Scientist: The target is antibiotic biosynthesis monooxygenase from Ignavibacteria: MNILRITALANPEKELELKQALKSALDKTSRFEGVKNCCCKSIFEENIFHVEQEWESSSSLQSYLNSKEFQFLIGAITVLGELIEQKIINATSVEEIQ

The starting antibody Fv, numbered sequentially along each chain, is: VH: EVQLQESGPGLVKPSETLSLTCTVSGFSVSTNVVSWVRQPPGKGLEWLGVMNGFGFIDYNSVFKSRLTISKDNSKNQVSLKLSSVTAADTAVYYCARVNTTINVPEYWGQGTLVTVSS VL: DIVLTQSPDSLAVSLGERATINCRASESLLRLGKNLLHWFQQKPGQPPKLLIYRASTRASGIPDRFSGSGSRTDFTLTISSLQAEDVAVYYCHQTLKSPRTFGGGTKVEIK

Backbone model:
């Protein structure tokens, strides 16, 4: 399983606009072949947005990373805020805690 | 190879509109982030704004009422307009491609001097 | 607006000696473990060139004699052994808040 994790810090005056852009980007991402899950969470009063996307394969994720949809996501973060972190996490197993 | 080149009139009269064009090669303005920065003669750098290829723009609030940044994808150009100029707007104007990973202007044009004079 | 105050305004240093440039921010630039402060070099007649990003990381192709340190509001650019080609104006730059301001600059000259 391949997880794309992005952390964005919104400029204080741009928090609402960035939130709206991230919602649009997640909607576009949800239509991609090979995405299993995508979400965005914000931390109250810190203008911090966490985007996580679960991808079935490295090839499907790589296709997305070359897409205009990904460029839209990164471009919005760069103009309206700051891209703090972006990484791919390769997980070999996932267990539920009982 | 990434290149940016600013162009414009060089001389603008007070109260008129300063118009500049940044022509780029080696990347597309339709998918990249471009910033404008100016430098009055003998003074420091002044951030004007930033634009991406998807219509997101952030202006320095000091200039927001007078400043327009736009693009032309077919010509691979970004444009700057600053209305109602005064002598204080005399500066070298730079465009730069922003490195989106670290959010800093990384590739800069040579700059173009605009003088506001009666 | 975040104000970046550089000191000194100008600095004369002998070849091979250490140059130290300070930048103070009007508020903390530390967010999520990252200091959103950057250093640029501008040689006469040239556009600015990125030296250091996020306080301490050298940009590609930048010599080891350039280093950045500091956190939150107080930052330092150090040139460990000044070379003739290092004659320039140095600017700090922040990307935490709009407008993304620059410091007033520090001119470095050979003594």
């Amino acid at each position: 399983m391949n997880i794309l994790r992005i952390t964005a810090l919104a400029n204080p005056e741009k928090e609402l606009e960035l939130k709206q852009a991230l919602k649009s980007a997640l909607d576009k991402t949800s239509r991609f072949e090979g995405v299993k899950n995508c979400c965005c969470k914000s931390i109250f009063e810190e203008n911090i947005f966490h985007v996580e996307q679960e991808w079935e394969s490295s090839s499907s994720l790589q296709s997305y990373l070359n897409s205009k949809e990904f460029q839209f996501l990164i471009g919005a973060i760069t103009v309206l805020g700051e891209l703090i972190e972006q990484k791919i996490i390769n997980a070999t197993s996932v267990e539920e805690i009982q | 190879e990434v290149q940016l080149q600013e162009s414009g009139p060089g001389l603008v009269k007070p109260s008129e509109t300063l118009s500049l064009t940044c022509t780029v090669s080696g990347f597309s303005v339709s998918t990249n982030v471009v910033s404008w920065v100016r430098q009055p003669p003998g003074k420091g750098l002044e951030w004007l704004g930033v634009m991406n290829g998807f219509g997101f723009i952030d202006y320095n609030s000091v200039f927001k009422s007078r400043l327009t940044i736009s693009k032309d994808n077919s010509k691979n150009q970004v444009s700057l307009k600053l209305s109602s100029v005064t002598a204080a707007d005399t500066a070298v104007y730079y465009c730069a491609r922003v490195n989106t990973t670290i959010n800093v202007p990384e590739y800069w044009g040579q700059g173009t001097l605009v003088t506001v004079s009666s | 607006d975040i104000v970046l105050t550089q000191s000194p305004d100008s600095l004369a240093v002998s070849l091979g000696e250490r140059a130290t440039i300070n930048c103070r921010a009007s508020e903390s630039l530390l967010r999520l473990g990252k200091n959103l402060l950057h250093w640029f070099q501008q040689k006469p007649g040239q556009p600015p060139k990125l030296l250091i990003y996020r306080a301490s990381t050298r940009a590609s192709g930048i010599p080891d004699r350039f280093s950045g340190s500091g956190s939150r509001t107080d930052f330092t650019l150090t040139i460990s052994s000044l070379q003739a080609e290092d004659v320039a104006v140095y600017y700090c730059h922040q990307t935490l808040k709009s407008p993304r301001t620059f410091g007033g600059g520090t001119k470095v000259e050979i003594k």

Colleague: Every structure and effect here is computed, not measured.

Scientist: Are heavy-chain aspartate 58 to tryptophan, heavy-chain threonine 100 to histidine and light-chain arginine 54 to serine likely to gain or lose predicted affinity?

Colleague: Likely to lose a great deal. The substitutions remove Asp58's salt bridge to target Lys14 and Arg54's to target Glu82, and replace Thr100, which touches target Ile74 and Thr78. Losing both charge pairs may matter, but no reliable pose emerges.

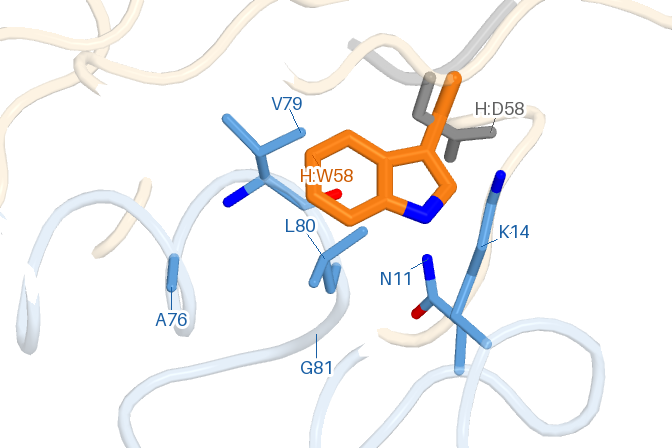
Heavy-chain aspartate 58 to tryptophan, overlaid on the parent pose near target Lys14, with old side chain gray, new orange and target blue. In every panel, a dashed line is a polar contact in that particular model; some don't hold up in repeat predictions, and the text doesn't count them.

Scientist: Is predicted binding worse after heavy-chain threonine 100 to lysine, light-chain leucine 32 to isoleucine and light-chain leucine 96 to lysine?

Colleague: Yes, much worse, by prediction. Leu32 in CDR-L1 normally rests against target Ile48 and Ile84, while Leu96 only grazes the target. Lysine at 100 may suit target Ile74 poorly, though the binding position is uncertain.

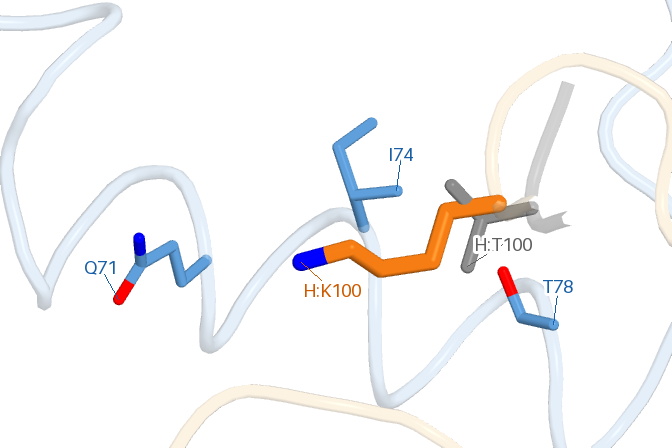
Heavy-chain threonine 100 to lysine, with target Ile74 and Thr78.

Scientist: Is heavy-chain isoleucine 102 to leucine with light-chain serine 98 to aspartate expected to enhance or reduce affinity?

Colleague: It is expected to reduce it. Either residue at 102 only brushes target Glu82. Asp98 gains a hydrogen bond to target Asn11, but heavy-chain Asp58 loses its packing against target Lys14. An added hydrogen bond need not repay the cost of desolvating a charge.

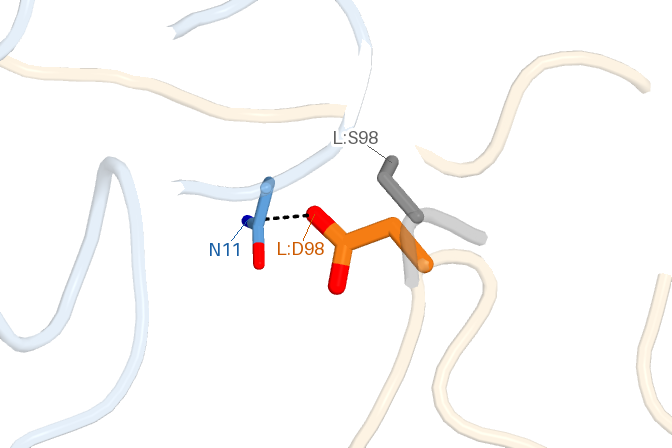
Light-chain serine 98 to aspartate, with target Asn11.

Scientist: Do heavy-chain asparagine 52 to tyrosine, aspartate 58 to tryptophan and threonine 100 to asparagine improve or spoil modelled binding?

Colleague: They are predicted to spoil it. Asn52 in CDR-H2 hydrogen-bonds to the backbone of target Gly75, close against a helix where tyrosine may not fit. The Asp58 salt bridge goes too, and the new contacts cannot be modelled dependably.

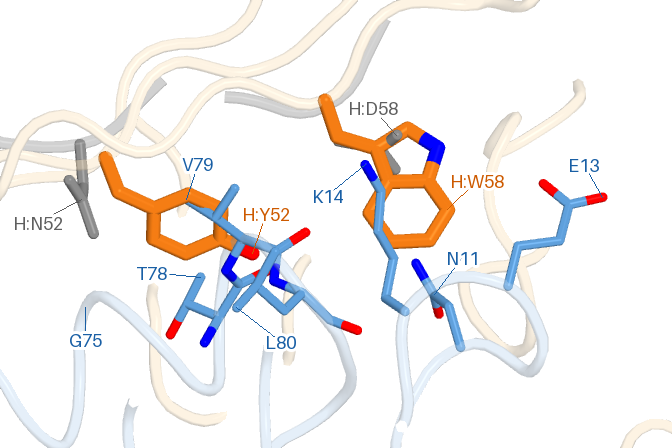
Heavy-chain asparagine 52 to tyrosine and aspartate 58 to tryptophan, overlaid on the parent pose near target Lys14 and Gly75.

Scientist: Do heavy-chain threonine 31 to aspartate and phenylalanine 54 to valine gain or lose computed affinity?

Colleague: They lose heavily in the prediction. In the parent sequence, both residues touch target Gln71, and Phe54 also meets target Phe72. Valine probably cannot match the ring's reach, though no trustworthy pose confirms this.

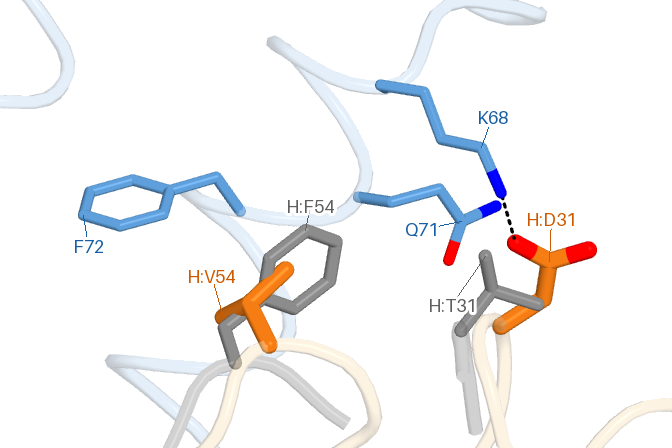
Heavy-chain threonine 31 to aspartate and phenylalanine 54 to valine, with target Gln71 and Phe72.

Scientist: Which way is predicted affinity likely to move with heavy-chain isoleucine 102 to glycine and light-chain leucine 36 to isoleucine?

Colleague: Likely up, so this becomes the parent sequence. Position 102 still hardly meets target Glu82. Ile36 keeps leucine's contact with Glu82 but loses that with target Ile84. The contacts don't explain the gain.

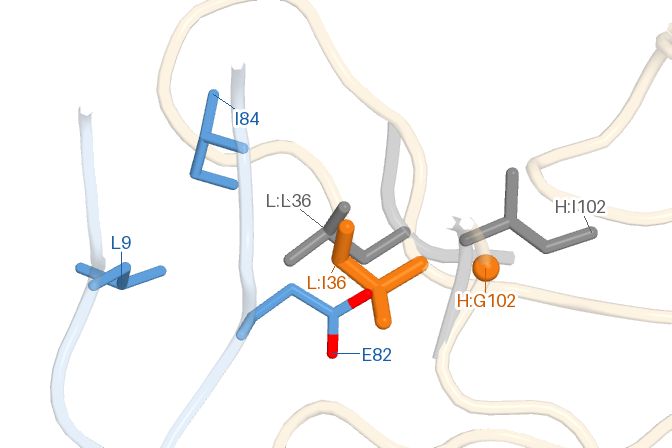
Heavy-chain isoleucine 102 to glycine and light-chain leucine 36 to isoleucine, with target Glu82 and Ile84.

Scientist: Is it expected to be a worse binder after heavy-chain phenylalanine 56 to tyrosine and light-chain arginine 31 to tryptophan?

Colleague: Yes, it is predicted to bind worse. Tyr56 keeps phenylalanine's contacts with target Ala21, Phe72, Ala76, Val79 and Leu80, and adds Glu17. Trp31 keeps target Leu9 and adds Ile48. The extra contacts bring no net benefit, perhaps because a hydroxyl is costly in that hydrophobic patch.

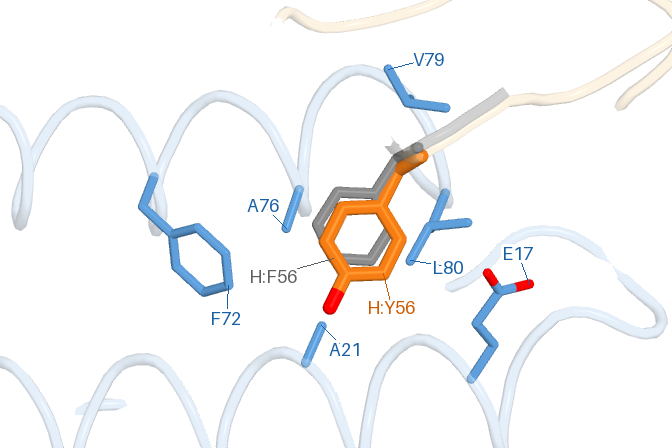
Heavy-chain phenylalanine 56 to tyrosine, with target Glu17, Ala21, Phe72 and Leu80.

Scientist: Are heavy-chain asparagine 52 to tyrosine, aspartate 58 to glycine and valine 98 to glycine expected to be enhancing or reducing?

Colleague: Strongly reducing is the expectation. Tyrosine again replaces the residue beside target Gly75, and glycine cannot pair with target Lys14. Val98 only skims target Thr78, but might support CDR-H3. The pose is too uncertain to divide the blame.

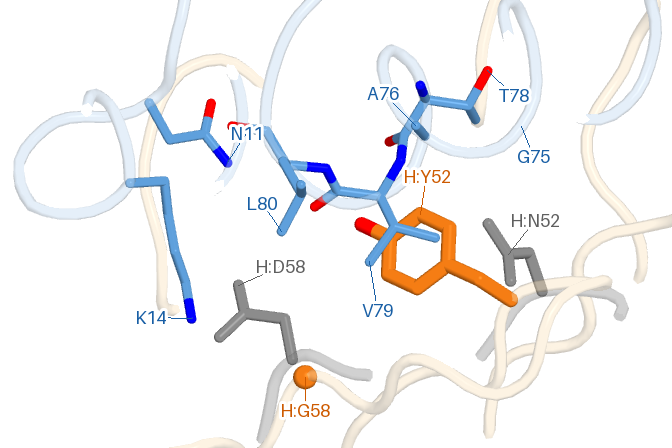
Heavy-chain asparagine 52 to tyrosine and aspartate 58 to glycine, overlaid on the parent pose near target Lys14 and Gly75.

Scientist: What do heavy-chain glycine 102 to isoleucine and light-chain leucine 96 to isoleucine do to modelled binding?

Colleague: They improve predicted binding and are carried forward. Restoring Ile102 shows that glycine is not required there. In CDR-L3, position 96 shifts its faint contacts from target Leu9 and Asn11 to Asn11 and Pro12, too little to explain the gain.

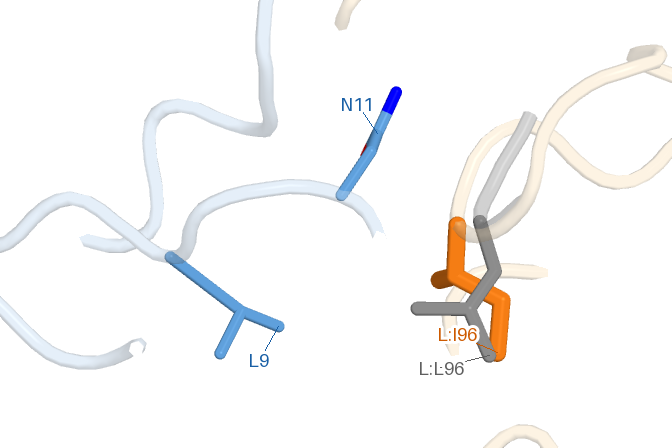
Light-chain leucine 96 to isoleucine, with target Leu9 and Asn11.

Scientist: Against this parent sequence, do heavy-chain phenylalanine 54 to leucine and light-chain leucine 32 to glycine gain or lose predicted affinity?

Colleague: The computed loss is large. Leu54 keeps target Phe72 but loses Gln71, while Gly32 gives up the packing against target Ile48 and Ile84. Heavy-chain Asn52 also loses its hydrogen bond, and Phe56 some packing, suggesting that the disturbance spreads through CDR-H2.

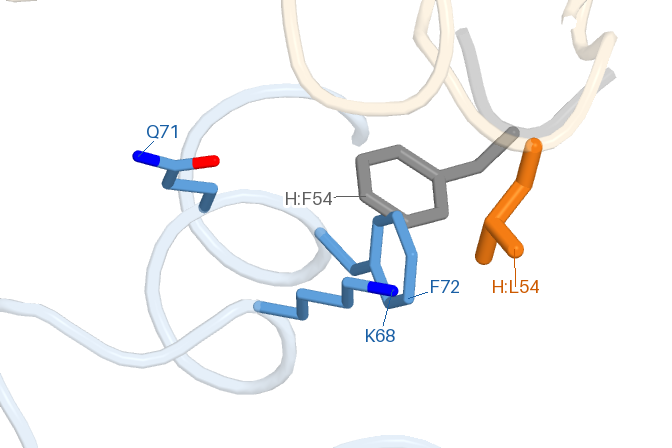
Heavy-chain phenylalanine 54 to leucine, with target Gln71 and Phe72.

Scientist: Is a gain or loss expected from heavy-chain phenylalanine 54 to leucine, threonine 100 to isoleucine and asparagine 103 to glutamine?

Colleague: A large loss is likely. Leu54 again misses target Gln71, and Ile100 loses target Thr78. Asn103 hydrogen-bonds to target Glu82 and the backbone of Thr78 and Gly81, whereas the longer glutamine bonds to Thr78 and the Leu83 backbone. That network may need the shorter amide.

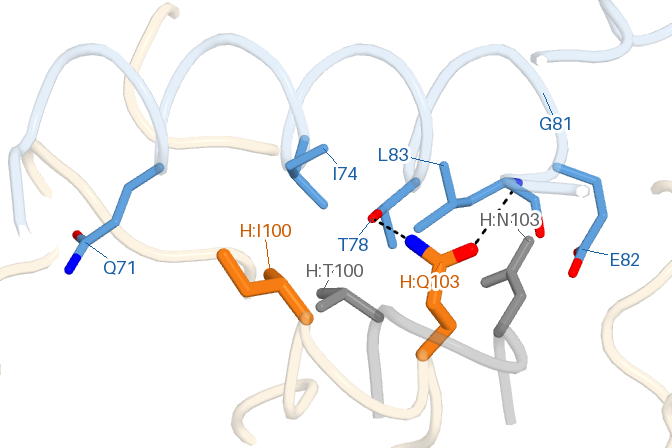
Heavy-chain threonine 100 to isoleucine and asparagine 103 to glutamine, with target Ile74, Thr78 and Glu82.

Scientist: Does computed binding worsen with heavy-chain isoleucine 57 to threonine and light-chain leucine 32 to arginine?

Colleague: Yes, it is predicted to worsen sharply. Ile57 scarcely reaches target Val79, whereas Arg32 would bring a charge to hydrophobic target Ile48 and Ile84. That is a plausible cause, but the binding position is unresolved.

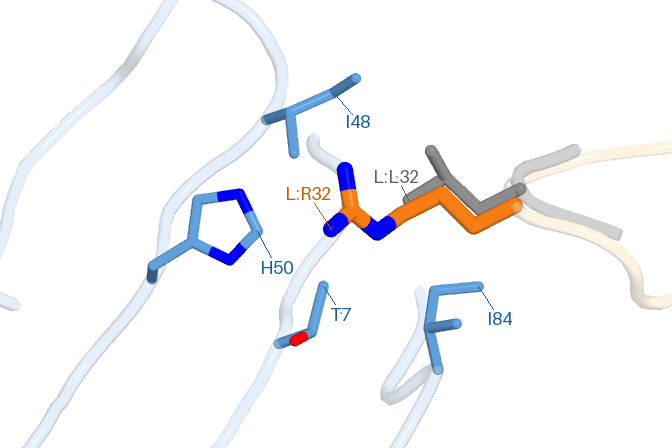
Light-chain leucine 32 to arginine, overlaid on the parent pose near target Ile48 and Ile84.

Scientist: Are heavy-chain asparagine 52 to serine, heavy-chain phenylalanine 56 to leucine and light-chain lysine 97 to arginine expected to enhance or reduce affinity?

Colleague: They are expected to enhance it, giving a new parent sequence. Ser52 touches target Gly75 without the old hydrogen bond, Leu56 retains only target Ala76, and Arg97 keeps target Pro12. Meanwhile, heavy-chain Phe54 gains target Lys68, and the backbones of light-chain Thr95 and Ile96 hydrogen-bond to target Asn11. Smaller CDR-H2 residues may let the antibody settle better, though no substitution is isolated.

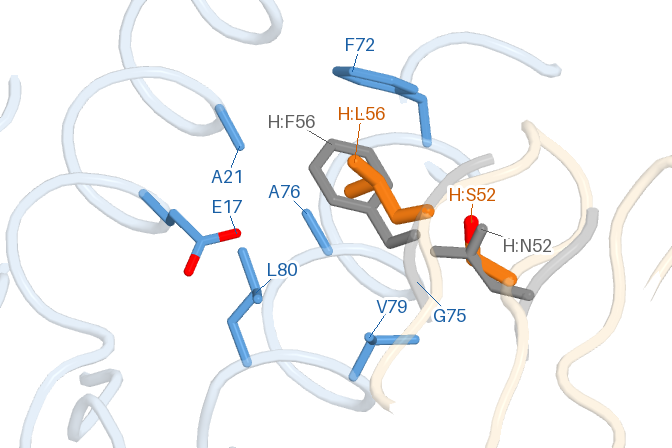
Heavy-chain asparagine 52 to serine and phenylalanine 56 to leucine, with target Gly75, Ala76 and Val79.

Scientist: Do heavy-chain valine 98 to glutamine, light-chain leucine 32 to phenylalanine and light-chain threonine 95 to aspartate help or hurt?

Colleague: They hurt predicted binding badly. Gln98 remains marginal, and Phe32 keeps leucine's partners. Thr95 hydrogen-bonds to target Glu82, but aspartate puts a negative charge beside it instead. Repulsion could explain why heavy-chain Asn103 and light-chain Ile36 also lose their packing there.

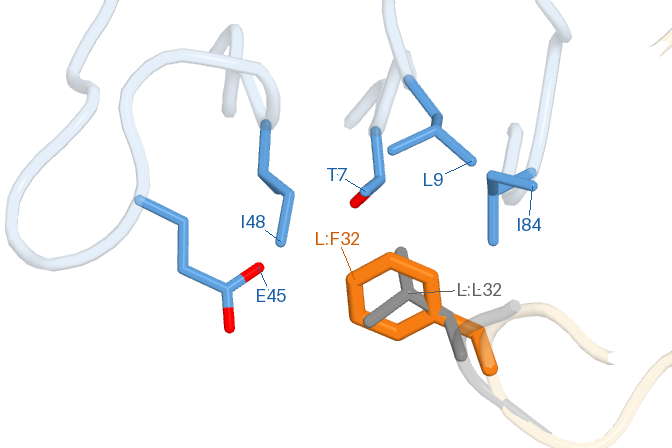
Light-chain leucine 32 to phenylalanine, with target Ile48 and Ile84.

Scientist: Is modelled affinity gained or lost with heavy-chain leucine 56 to isoleucine, light-chain leucine 32 to phenylalanine and light-chain arginine 54 to isoleucine?

Colleague: Much is lost, by prediction. Ile56 adds target Val79 and Leu80, and Phe32 again keeps leucine's partners. However, Ile54 forfeits arginine's salt bridge to target Glu82 and its bond to the Leu83 backbone. The bonds to target Asn11 vanish too. These polar losses probably outweigh the added packing.

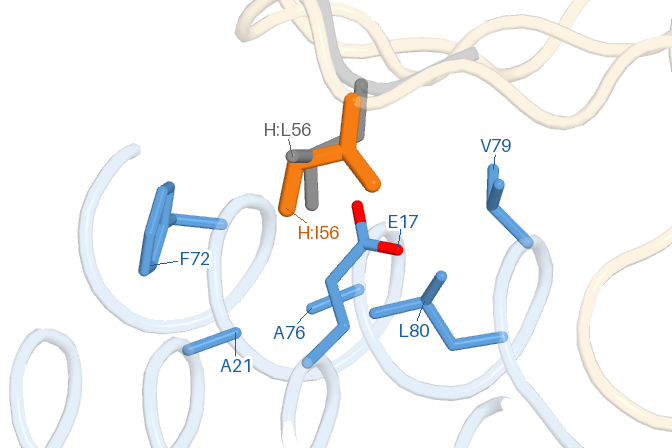
Heavy-chain leucine 56 to isoleucine, with target Ala76, Val79 and Leu80.

Scientist: Are heavy-chain threonine 100 to valine and light-chain isoleucine 96 to lysine likely to raise or lower the predicted affinity?

Colleague: They are predicted to lower it. Val100 preserves the contacts with target Ile74 and Thr78. Lys96 loses the backbone bond to target Asn11, and light-chain Thr95 loses its bonds to Asn11 and Glu82, suggesting that CDR-L3 shifts.

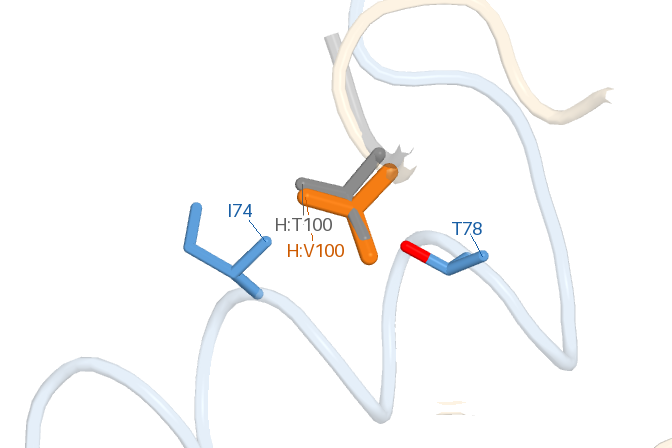
Heavy-chain threonine 100 to valine, with target Ile74 and Thr78.

Scientist: Which design is best overall?

Colleague: The one carrying heavy-chain Ser52 and Leu56 with light-chain Ile36, Ile96 and Arg97. It is predicted to bind far better than the start, with a confidently modelled interface: VH: EVQLQESGPGLVKPSETLSLTCTVSGFSVSTNVVSWVRQPPGKGLEWLGVMSGFGLIDYNSVFKSRLTISKDNSKNQVSLKLSSVTAADTAVYYCARVNTTINVPEYWGQGTLVTVSS VL: DIVLTQSPDSLAVSLGERATINCRASESLLRLGKNILHWFQQKPGQPPKLLIYRASTRASGIPDRFSGSGSRTDFTLTISSLQAEDVAVYYCHQTIRSPRTFGGGTKVEIK

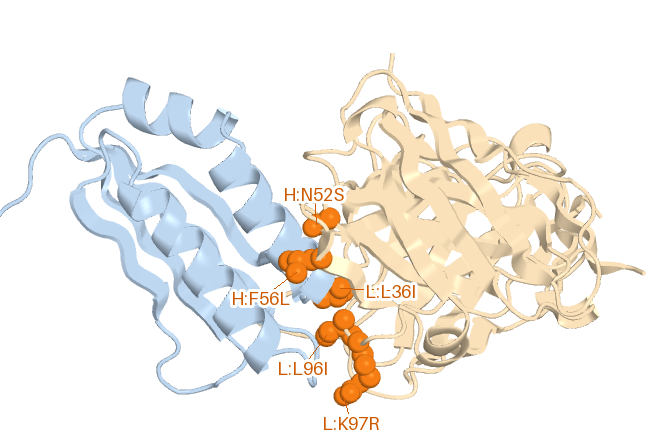
The final complex, target pale blue and binder pale orange, with changed side chains as orange spheres.

Scientist: What does this target want from a binder?

Colleague: The predictions favor polar partners around target Glu82: light-chain Arg54 for charge, with light-chain Thr95 and heavy-chain Asn103 for hydrogen bonds. They also favor heavy-chain Asp58 opposite target Lys14, and a CDR-L3 backbone within reach of target Asn11.

For packing, they favor aromatic heavy-chain Phe54 and compact Thr100 along the target helix, and light-chain Leu32 against target Ile48 and Ile84. Modest side chains suffice at heavy-chain 52 and 56.

They disfavor bulk at heavy-chain 52, negative charge beside target Glu82, charges against hydrophobic patches and loss of either salt bridge. Since the substitutions come in groups, each preference is an inference, and more contacts alone do not mean better predicted binding.